Side-chain swaps in a minibinder against a TfoX domain

The target is a TfoX N-terminal domain-containing protein from the Parcubacteria group.

Target sequence: MGVSRASFIKYLESKTAKWPRRHIRHLFGSAGFFYGPKLFAFVMEDSFGIKVPQANRRKLLKERGSLPAGRQVRQFFNAGRPFGRWLEVPLPKTNREAAALVPYFRSAYLLARRGAK

Starting binder: DEEVERIFSEADPEIDQEEYRQLLSDFKSAYGMLSKRVKDEEGKERLRSLLRVKNRIVRTGRFNLEKAKRYFRKSFFLLYMHVKEKEEAQ

In silico complex, binder last:
């Protein structure tokens, strides 16, 4: 329910609290994660969107891209079209799964900080 | 748009007024963050579509609160993605 989304957001707030220029915007019961004005991740009802370097993208898609639709990591679609290096990732169900995602959030943050696509 | 129509066709029998106020406040905040940054016609059309939904909510007062929150949450963050990519492509 909203608790799972809310607890994931709280966890990420804690894990990213000391990252320079990390800003969080809380909207519509969820959150977007920014480096300055640059969005690098956002949480939705059952998934989160994240923009990561291509190596991380390939790894996540290789490891989780063939799971059933409700469980798979997949390329993010915007207006019915694939959207760059953005991935849609199901919300973690356990603290261990959430912890495993922190390095990807770090990579997305660093990518946003570099200004690279 | 089926998602938008379900917001209105599946209206809640009652709307928590604090939640309604928060929905409108979040809309104002999200819209305010994007209105100056959107430069392209696709992005402007998405802003106009979001305004039409918000205005219908305000005008009728009959809507599904959780579906409206879900729709705005998704639509605004997708628009953020769109704007960010356009700015970086320049």
């Amino acid at each position: 329910m909203g608790v799972s989304r809310a607890s994931f957001i709280k966890y990420l707030e804690s894990k990213t609290a000391k990252w320079p220029r990390r800003h969080i915007r809380h909207l519509f019961g969820s959150a977007g994660f920014f480096y300055g004005p640059k969005l690098f991740a956002f949480v939705m009802e059952d998934s989160f969107g994240i923009k990561v370097p291509q190596a991380n993208r390939r790894k996540l898609l290789k490891e989780r891209g063939s799971l059933p639709a409700g469980r798979q990591v997949r390329q993010f679609f915007n207006a019915g079209r694939p959207f760059g290096r953005w991935l849609e990732v199901p919300l973690p169900k356990t603290n261990r799964e959430a912890a495993a995602l922190v390095p990807y959030f770090r990579s997305a943050y660093l990518l946003a900080r570099r200004g690279a696509k | 748009d089926e998602e938008v129509e379900r917001i209105f066709s599946e209206a809640d029998p009652e709307i928590d007024q604090e939640e309604y106020r928060q929905l409108l406040s979040d809309f104002k905040s999200a819209y305010g963050m994007l209105s100056k940054r959107v430069k392209d016609e696709e992005g402007k059309e998405r802003l106009r579509s979001l305004l039409r939904v918000k205005n219908r909510i305000v005008r009728t007062g009959r809507f599904n609160l959780e579906k409206a929150k879900r729709y705005f949450r998704k639509s605004f963050f997708l628009l953020y993605m769109h704007v960010k990519e356009k700015e970086e492509a320049q």

Structures and outcomes alike are computed here, with no lab measurement behind them.

1. A first look at threonine in place of Arg37, leucine in place of Phe77 and glutamate in place of Tyr80: these binder swaps seem to hurt predicted binding. Thr37 loses the hydrogen bond to the backbone of target Pro37. In the binder's fourth helix, Leu77 keeps target Phe42 but no longer covers Ala31 and Gly32, while Glu80 trades packing against target Leu39 for a salt bridge to Arg25. Thinner coverage of the target's sheet may be the cost, though no single swap can be blamed. The starting binder remains the template, meaning the best design so far.

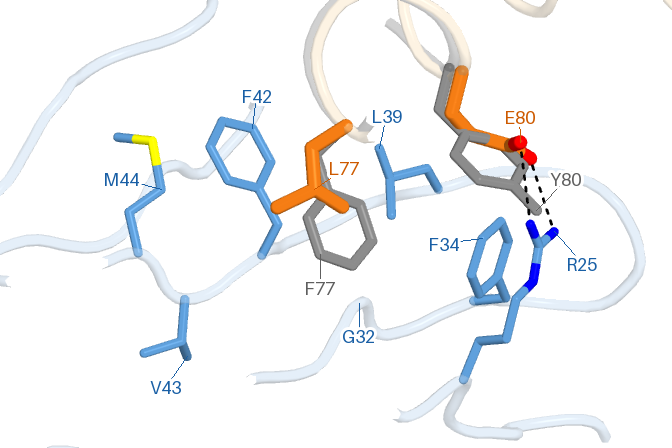
Leucine in place of Phe77 and glutamate in place of Tyr80, with old side chains gray, new ones orange and target residues, including Arg25, Phe34 and Phe42, blue. Each close-up shows one of several predicted models, with close polar atoms joined by dashes; the text counts only contacts that most of the models share.

2. For binding the target, glycine in place of Asp26, leucine in place of Phe72 and isoleucine in place of Glu85 are predicted to make the binder far inferior to the template. Binder Asp26 and Phe72 normally touch target Phe28, with the aspartate also hydrogen bonding to its backbone, and Glu85 bonds to target Lys51 and Trp86. The variant cannot be placed reliably, so its contacts are unknown. Lost polar anchors and a helix loosened by glycine are plausible causes.

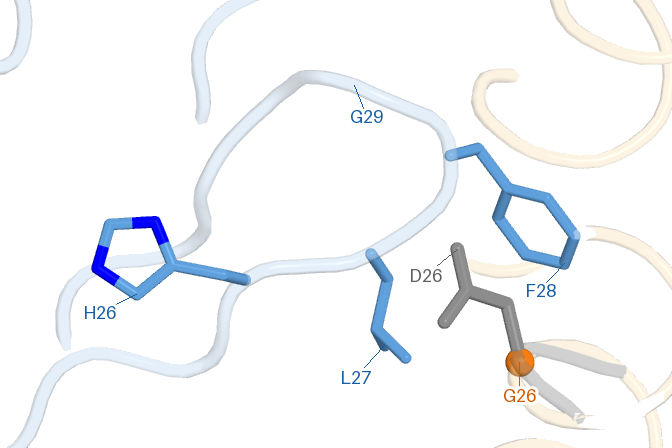
Glycine in place of Asp26, laid onto the template's pose beside target Leu27 and Phe28.

3. This variant has tryptophan in place of Arg73, and its modelled binding is weaker than the template's. The arginine, on the fourth helix, forms a salt bridge with target Glu45 and hydrogen bonds to the backbone of Phe28. Tryptophan gives up both and spreads over the target's sheet, including Leu27, Ala31 and Phe42. Binder Phe77 meanwhile loses target Ala31, so the bulky ring may be competing with its neighbour for room.

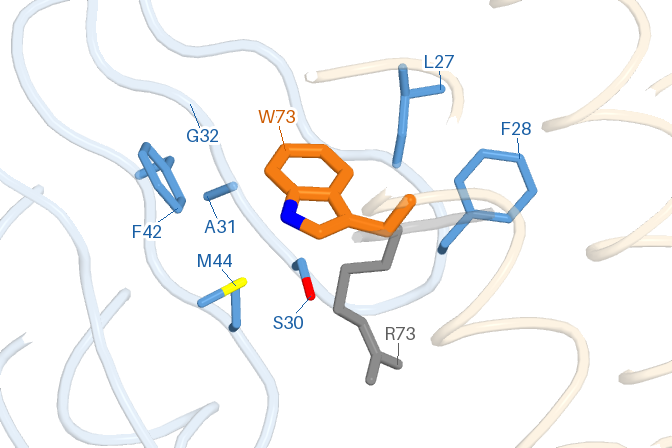
Tryptophan in place of Arg73, near target Leu27, Phe28, Phe42 and Met44.

4. The predicted outcome of arginine in place of Phe77 is a loss of binding. Arginine reaches target Phe42 and Met44 but leaves Ala31 and Gly32, as leucine did in the first variant. Those small target residues probably offer a flat, nonpolar floor that suits an aromatic ring better than a flexible, charged chain.

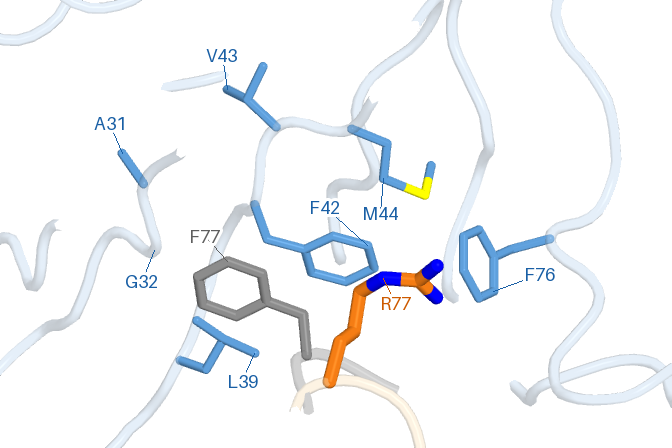
Arginine in place of Phe77, with target Ala31, Gly32, Phe42 and Met44.

5. Carrying arginine in place of Tyr80, the binder is expected to attach less firmly. Tyrosine lies against target Phe34 and Leu39. Arginine keeps Phe34 and adds a hydrogen bond to the backbone of target Pro37, but lets go of Leu39, and binder Phe77 slips off target Ala31 and Gly32. The new bond apparently does not repay the disturbed packing.

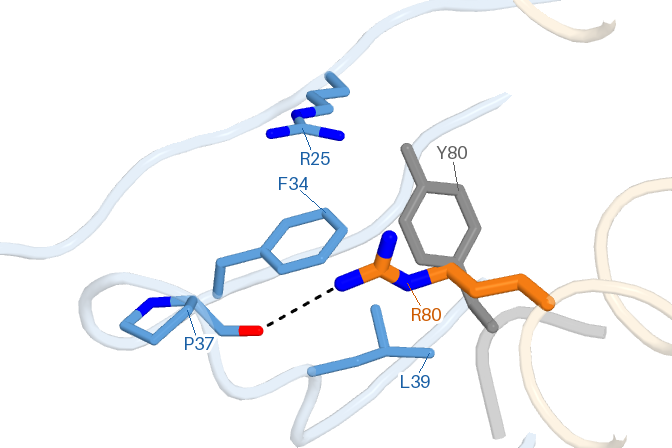
Arginine in place of Tyr80, beside target Phe34, Pro37 and Leu39.

6. A quick check on isoleucine in place of Arg73: it seems neutral for predicted binding, so the template stays. The bonds to target Glu45 and the Phe28 backbone go, but so does a close approach to the positive charge of target Arg5. Isoleucine nestles against target Phe28, Ser30 and Met44, and these effects may cancel. This also suggests that tryptophan's trouble lies more in its bulk than in the missing salt bridge.

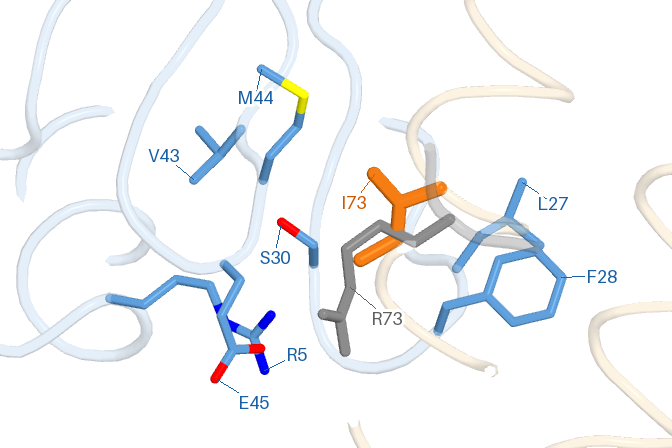
Isoleucine in place of Arg73, among target Arg5, Phe28, Ser30, Met44 and Glu45.

7. In terms of predicted binding, isoleucine in place of Met81 makes the binder superior to the template. This fourth-helix position faces an aromatic cluster of target Phe42, Phe76, Phe83 and Trp86. Isoleucine keeps Phe42 and Phe83, drops the other two and picks up target Leu39. The whole binder shifts: its Leu34 now meets target Phe28, while its Leu23 and Asp26 lose contacts around that residue. The gain could come from the branched side chain's local fit or from the new pose. This variant becomes the template.

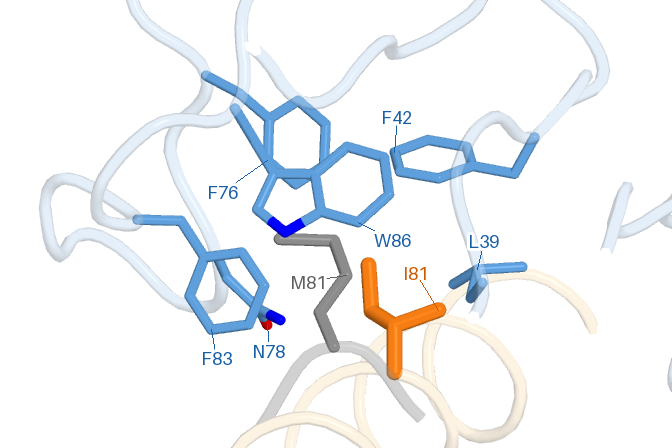
Isoleucine in place of Met81, with target Leu39, Phe42, Phe76, Phe83 and Trp86.

8. Here the variant has isoleucine in place of Val4, methionine in place of Ile81 and glutamine in place of Lys84, and its computed binding is stronger than the template's. Met81 regains the full aromatic cluster, and the pose shifts again, restoring the earlier contacts of binder Leu23 and Asp26. Where Lys84 touched target Phe34 and bonded to the Pro37 backbone, Gln84 lies against target Lys38 and Leu39 and bonds to the Leu39 backbone. Position 4, in the first helix, makes no lasting contact either way. Glutamine may help by removing a positive charge that sat near target Lys51 in the starting pose, but no variant isolates it. All three swaps carry forward in the new template.

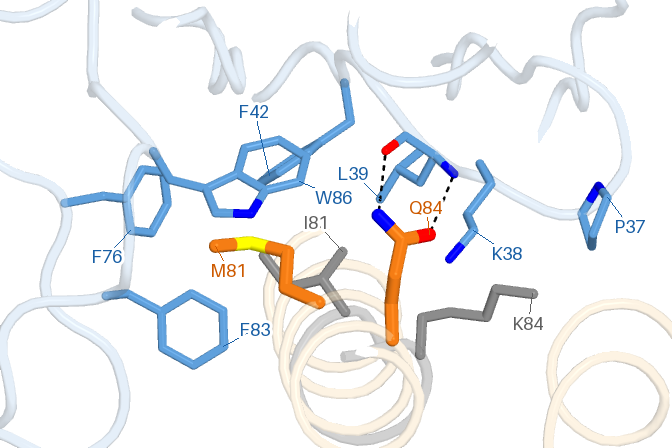
Methionine in place of Ile81 and glutamine in place of Lys84, near target Lys38, Leu39, Phe42 and Trp86.

9. The result of leucine in place of Phe72 is no real change in predicted binding, and the swap is not kept. Both side chains rest against target Phe28, so a nonpolar partner seems sufficient here. That hints that the large loss in the second variant owes more to its other swaps, although the template has since changed.

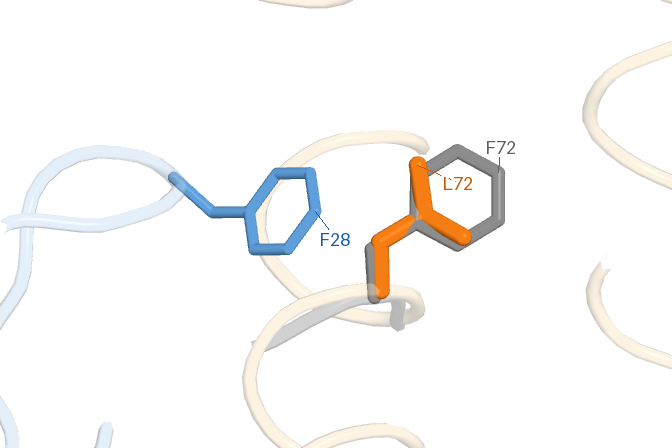
Leucine in place of Phe72, next to target Phe28.

10. With glutamate in place of Lys69, the binder is predicted to hold on about as firmly, and the template stands. Either residue touches target Phe28 from the fourth helix. Since reversing the charge matters so little, the contact probably relies on the hydrocarbon stretch of the side chain.

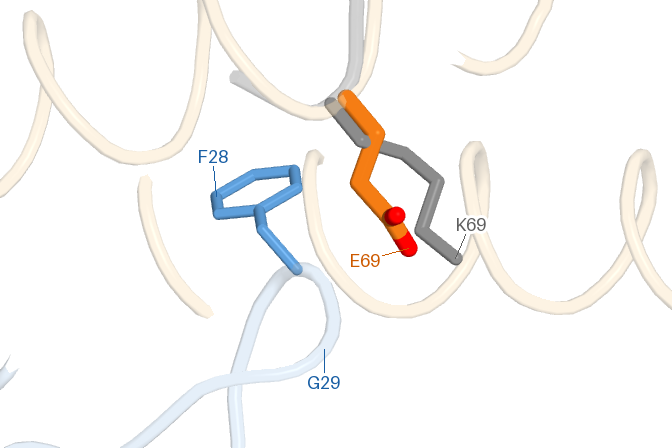
Glutamate in place of Lys69, beside target Phe28 and Gly29.

11. A quick look at asparagine in place of Arg70, phenylalanine in place of Met81 and tyrosine in place of Glu88: predicted binding seems to suffer badly. Asn70 only grazes target Glu45, where arginine made a salt bridge, and Tyr88 leans on target Lys38 without glutamate's bridges to Lys38 and Lys51. Phe81 keeps target Phe83 and Trp86 but misses Phe42 and Phe76. Lost charge pairing and a ring too rigid for the cluster could both contribute.

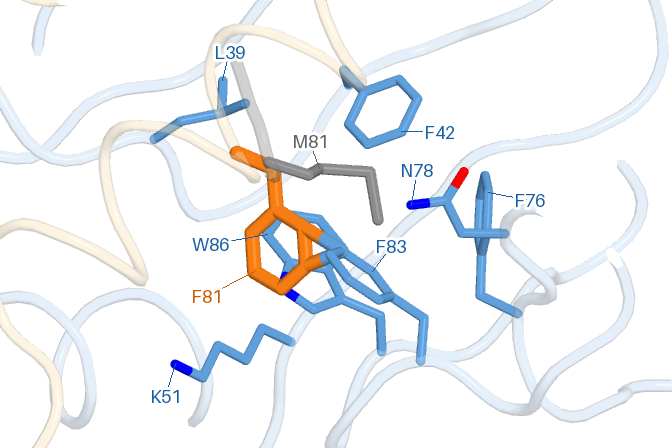
Phenylalanine in place of Met81, among target Phe42, Phe76, Phe83 and Trp86.

12. As far as modelled binding goes, arginine in place of Lys74 leaves the binder on par with the template, which is retained. Lysine only brushes target Met44, whereas arginine settles against it. Further along the helix, binder Leu78 and Glu85 lose packing with target Asn78 and Phe83 respectively, perhaps offsetting any gain.

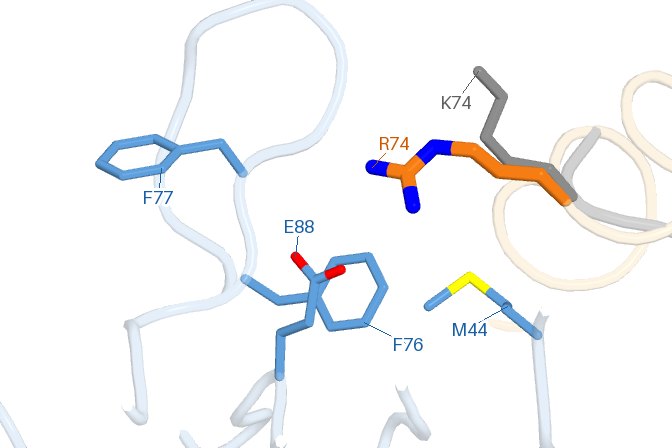
Arginine in place of Lys74, with target Met44 and Phe76.

13. Next is the variant with proline in place of Arg37, proline in place of Glu85 and lysine in place of Glu88, whose predicted binding is far weaker than the template's. None of the new residues keeps a stable contact. Binder Arg37 had little to lose in this template, but the glutamates held target Lys38, Lys51 and Trp86 between them. Prolines may also distort the second and fourth helices, and Lys88 brings positive charge toward an already positive patch.

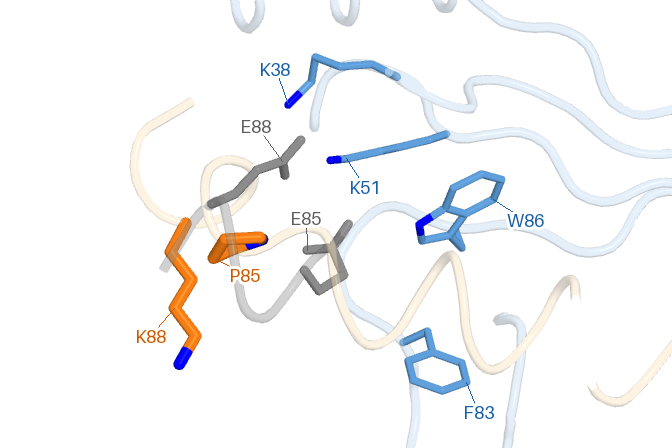
Proline in place of Glu85 and lysine in place of Glu88, near target Lys38, Lys51, Phe83 and Trp86.

14. The computed outcome of glutamate in place of Leu78, lysine in place of Tyr80 and leucine in place of Glu85 is a large loss of binding. Glu78 keeps its hold on target Asn78 but loses target Phe76. Lys80 reaches the same partners as tyrosine, though without a ring. Leu85 still touches target Phe83 but cannot bond to Lys51 or Trp86. The likely problem is charge placed on nonpolar surface and removed where it had a partner, but the shares cannot be separated.

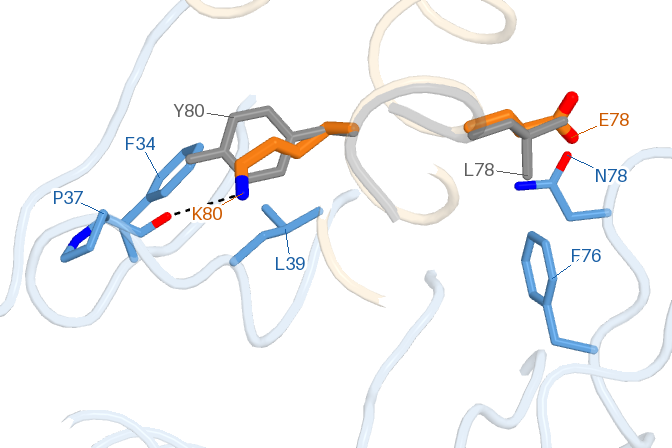
Lysine in place of Tyr80 and glutamate in place of Leu78, with target Phe34, Leu39, Phe76 and Asn78.

15. Carrying arginine in place of Met81, lysine in place of Glu85 and leucine in place of Lys86, the binder is expected to attach far less firmly. Arg81 puts a charge into the aromatic cluster and loses target Phe42. Lys85 keeps target Phe83 but forfeits the bonds to Lys51 and Trp86. Binder position 86 has no consistent contact before or after, so the two new positive charges are the likelier causes.

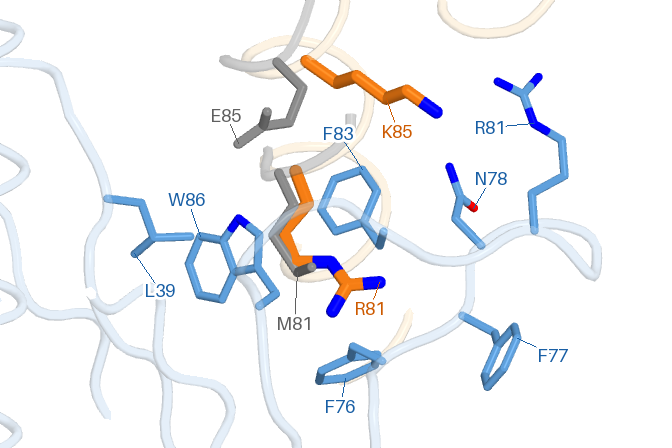
Arginine in place of Met81 and lysine in place of Glu85, beside target Phe76, Phe83 and Trp86.

16. A quick check on phenylalanine in place of Leu78: predicted binding seems unchanged, and the swap is not adopted. The ring keeps target Phe76 and reaches Phe42 and Met44, but the packing and backbone hydrogen bond with target Asn78 disappear. It looks like an even trade.

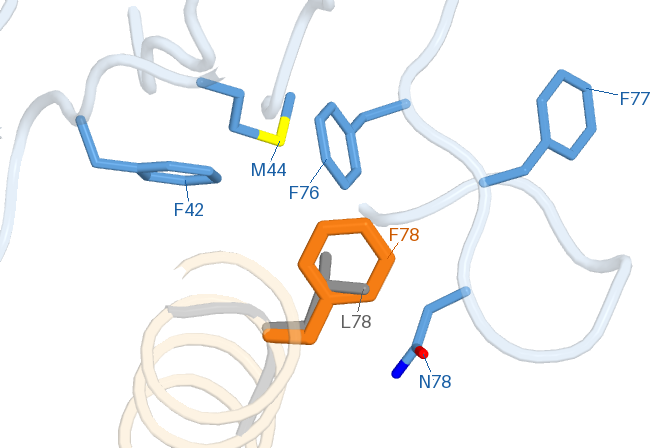
Phenylalanine in place of Leu78, with target Phe42, Met44, Phe76 and Asn78.

The best design overall is variant 8, predicted to bind far better than the start. With Met81 restored, its only differences are isoleucine in place of Val4 and glutamine in place of Lys84.

Final binder: DEEIERIFSEADPEIDQEEYRQLLSDFKSAYGMLSKRVKDEEGKERLRSLLRVKNRIVRTGRFNLEKAKRYFRKSFFLLYMHVQEKEEAQ

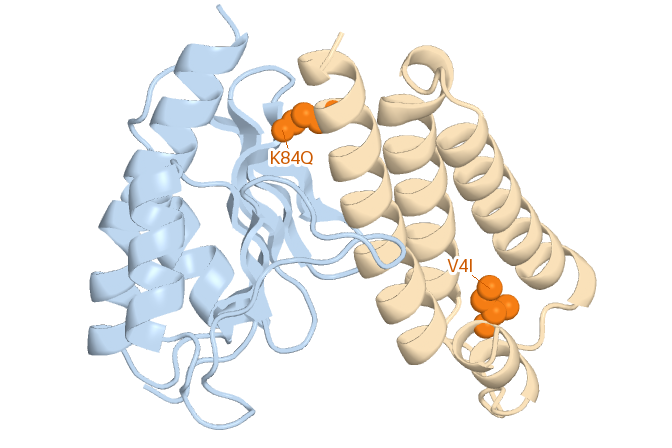
The final complex, with the target pale blue, the binder pale orange and the side chains that differ from the start as orange spheres.

The predictions favor a binder whose fourth helix lays a largely nonpolar face on the target's sheet. That means aromatic rings at binder positions 77 and 80, over target Ala31, Gly32, Phe34 and Leu39, and methionine or isoleucine at 81 for the aromatic cluster. Target Phe28 is surrounded by binder Leu23, Phe27, Ala30, Phe72 and Phe76, with binder Asp26 bonding to its backbone. Near target Lys38 and Lys51, the favored arrangement is neutral glutamine at binder position 84 and glutamates at 85 and 88, though the evidence for these comes only from combined swaps.

Binder positions 69, 72, 73, 74 and 78 each tolerate a swap without predicted gain. The things to avoid are tryptophan at 73 and arginine at 77 or 80 and, judging from combined swaps, positive charge at 81, 85 or 88, loss of either glutamate, and proline or glycine in the contacting helices.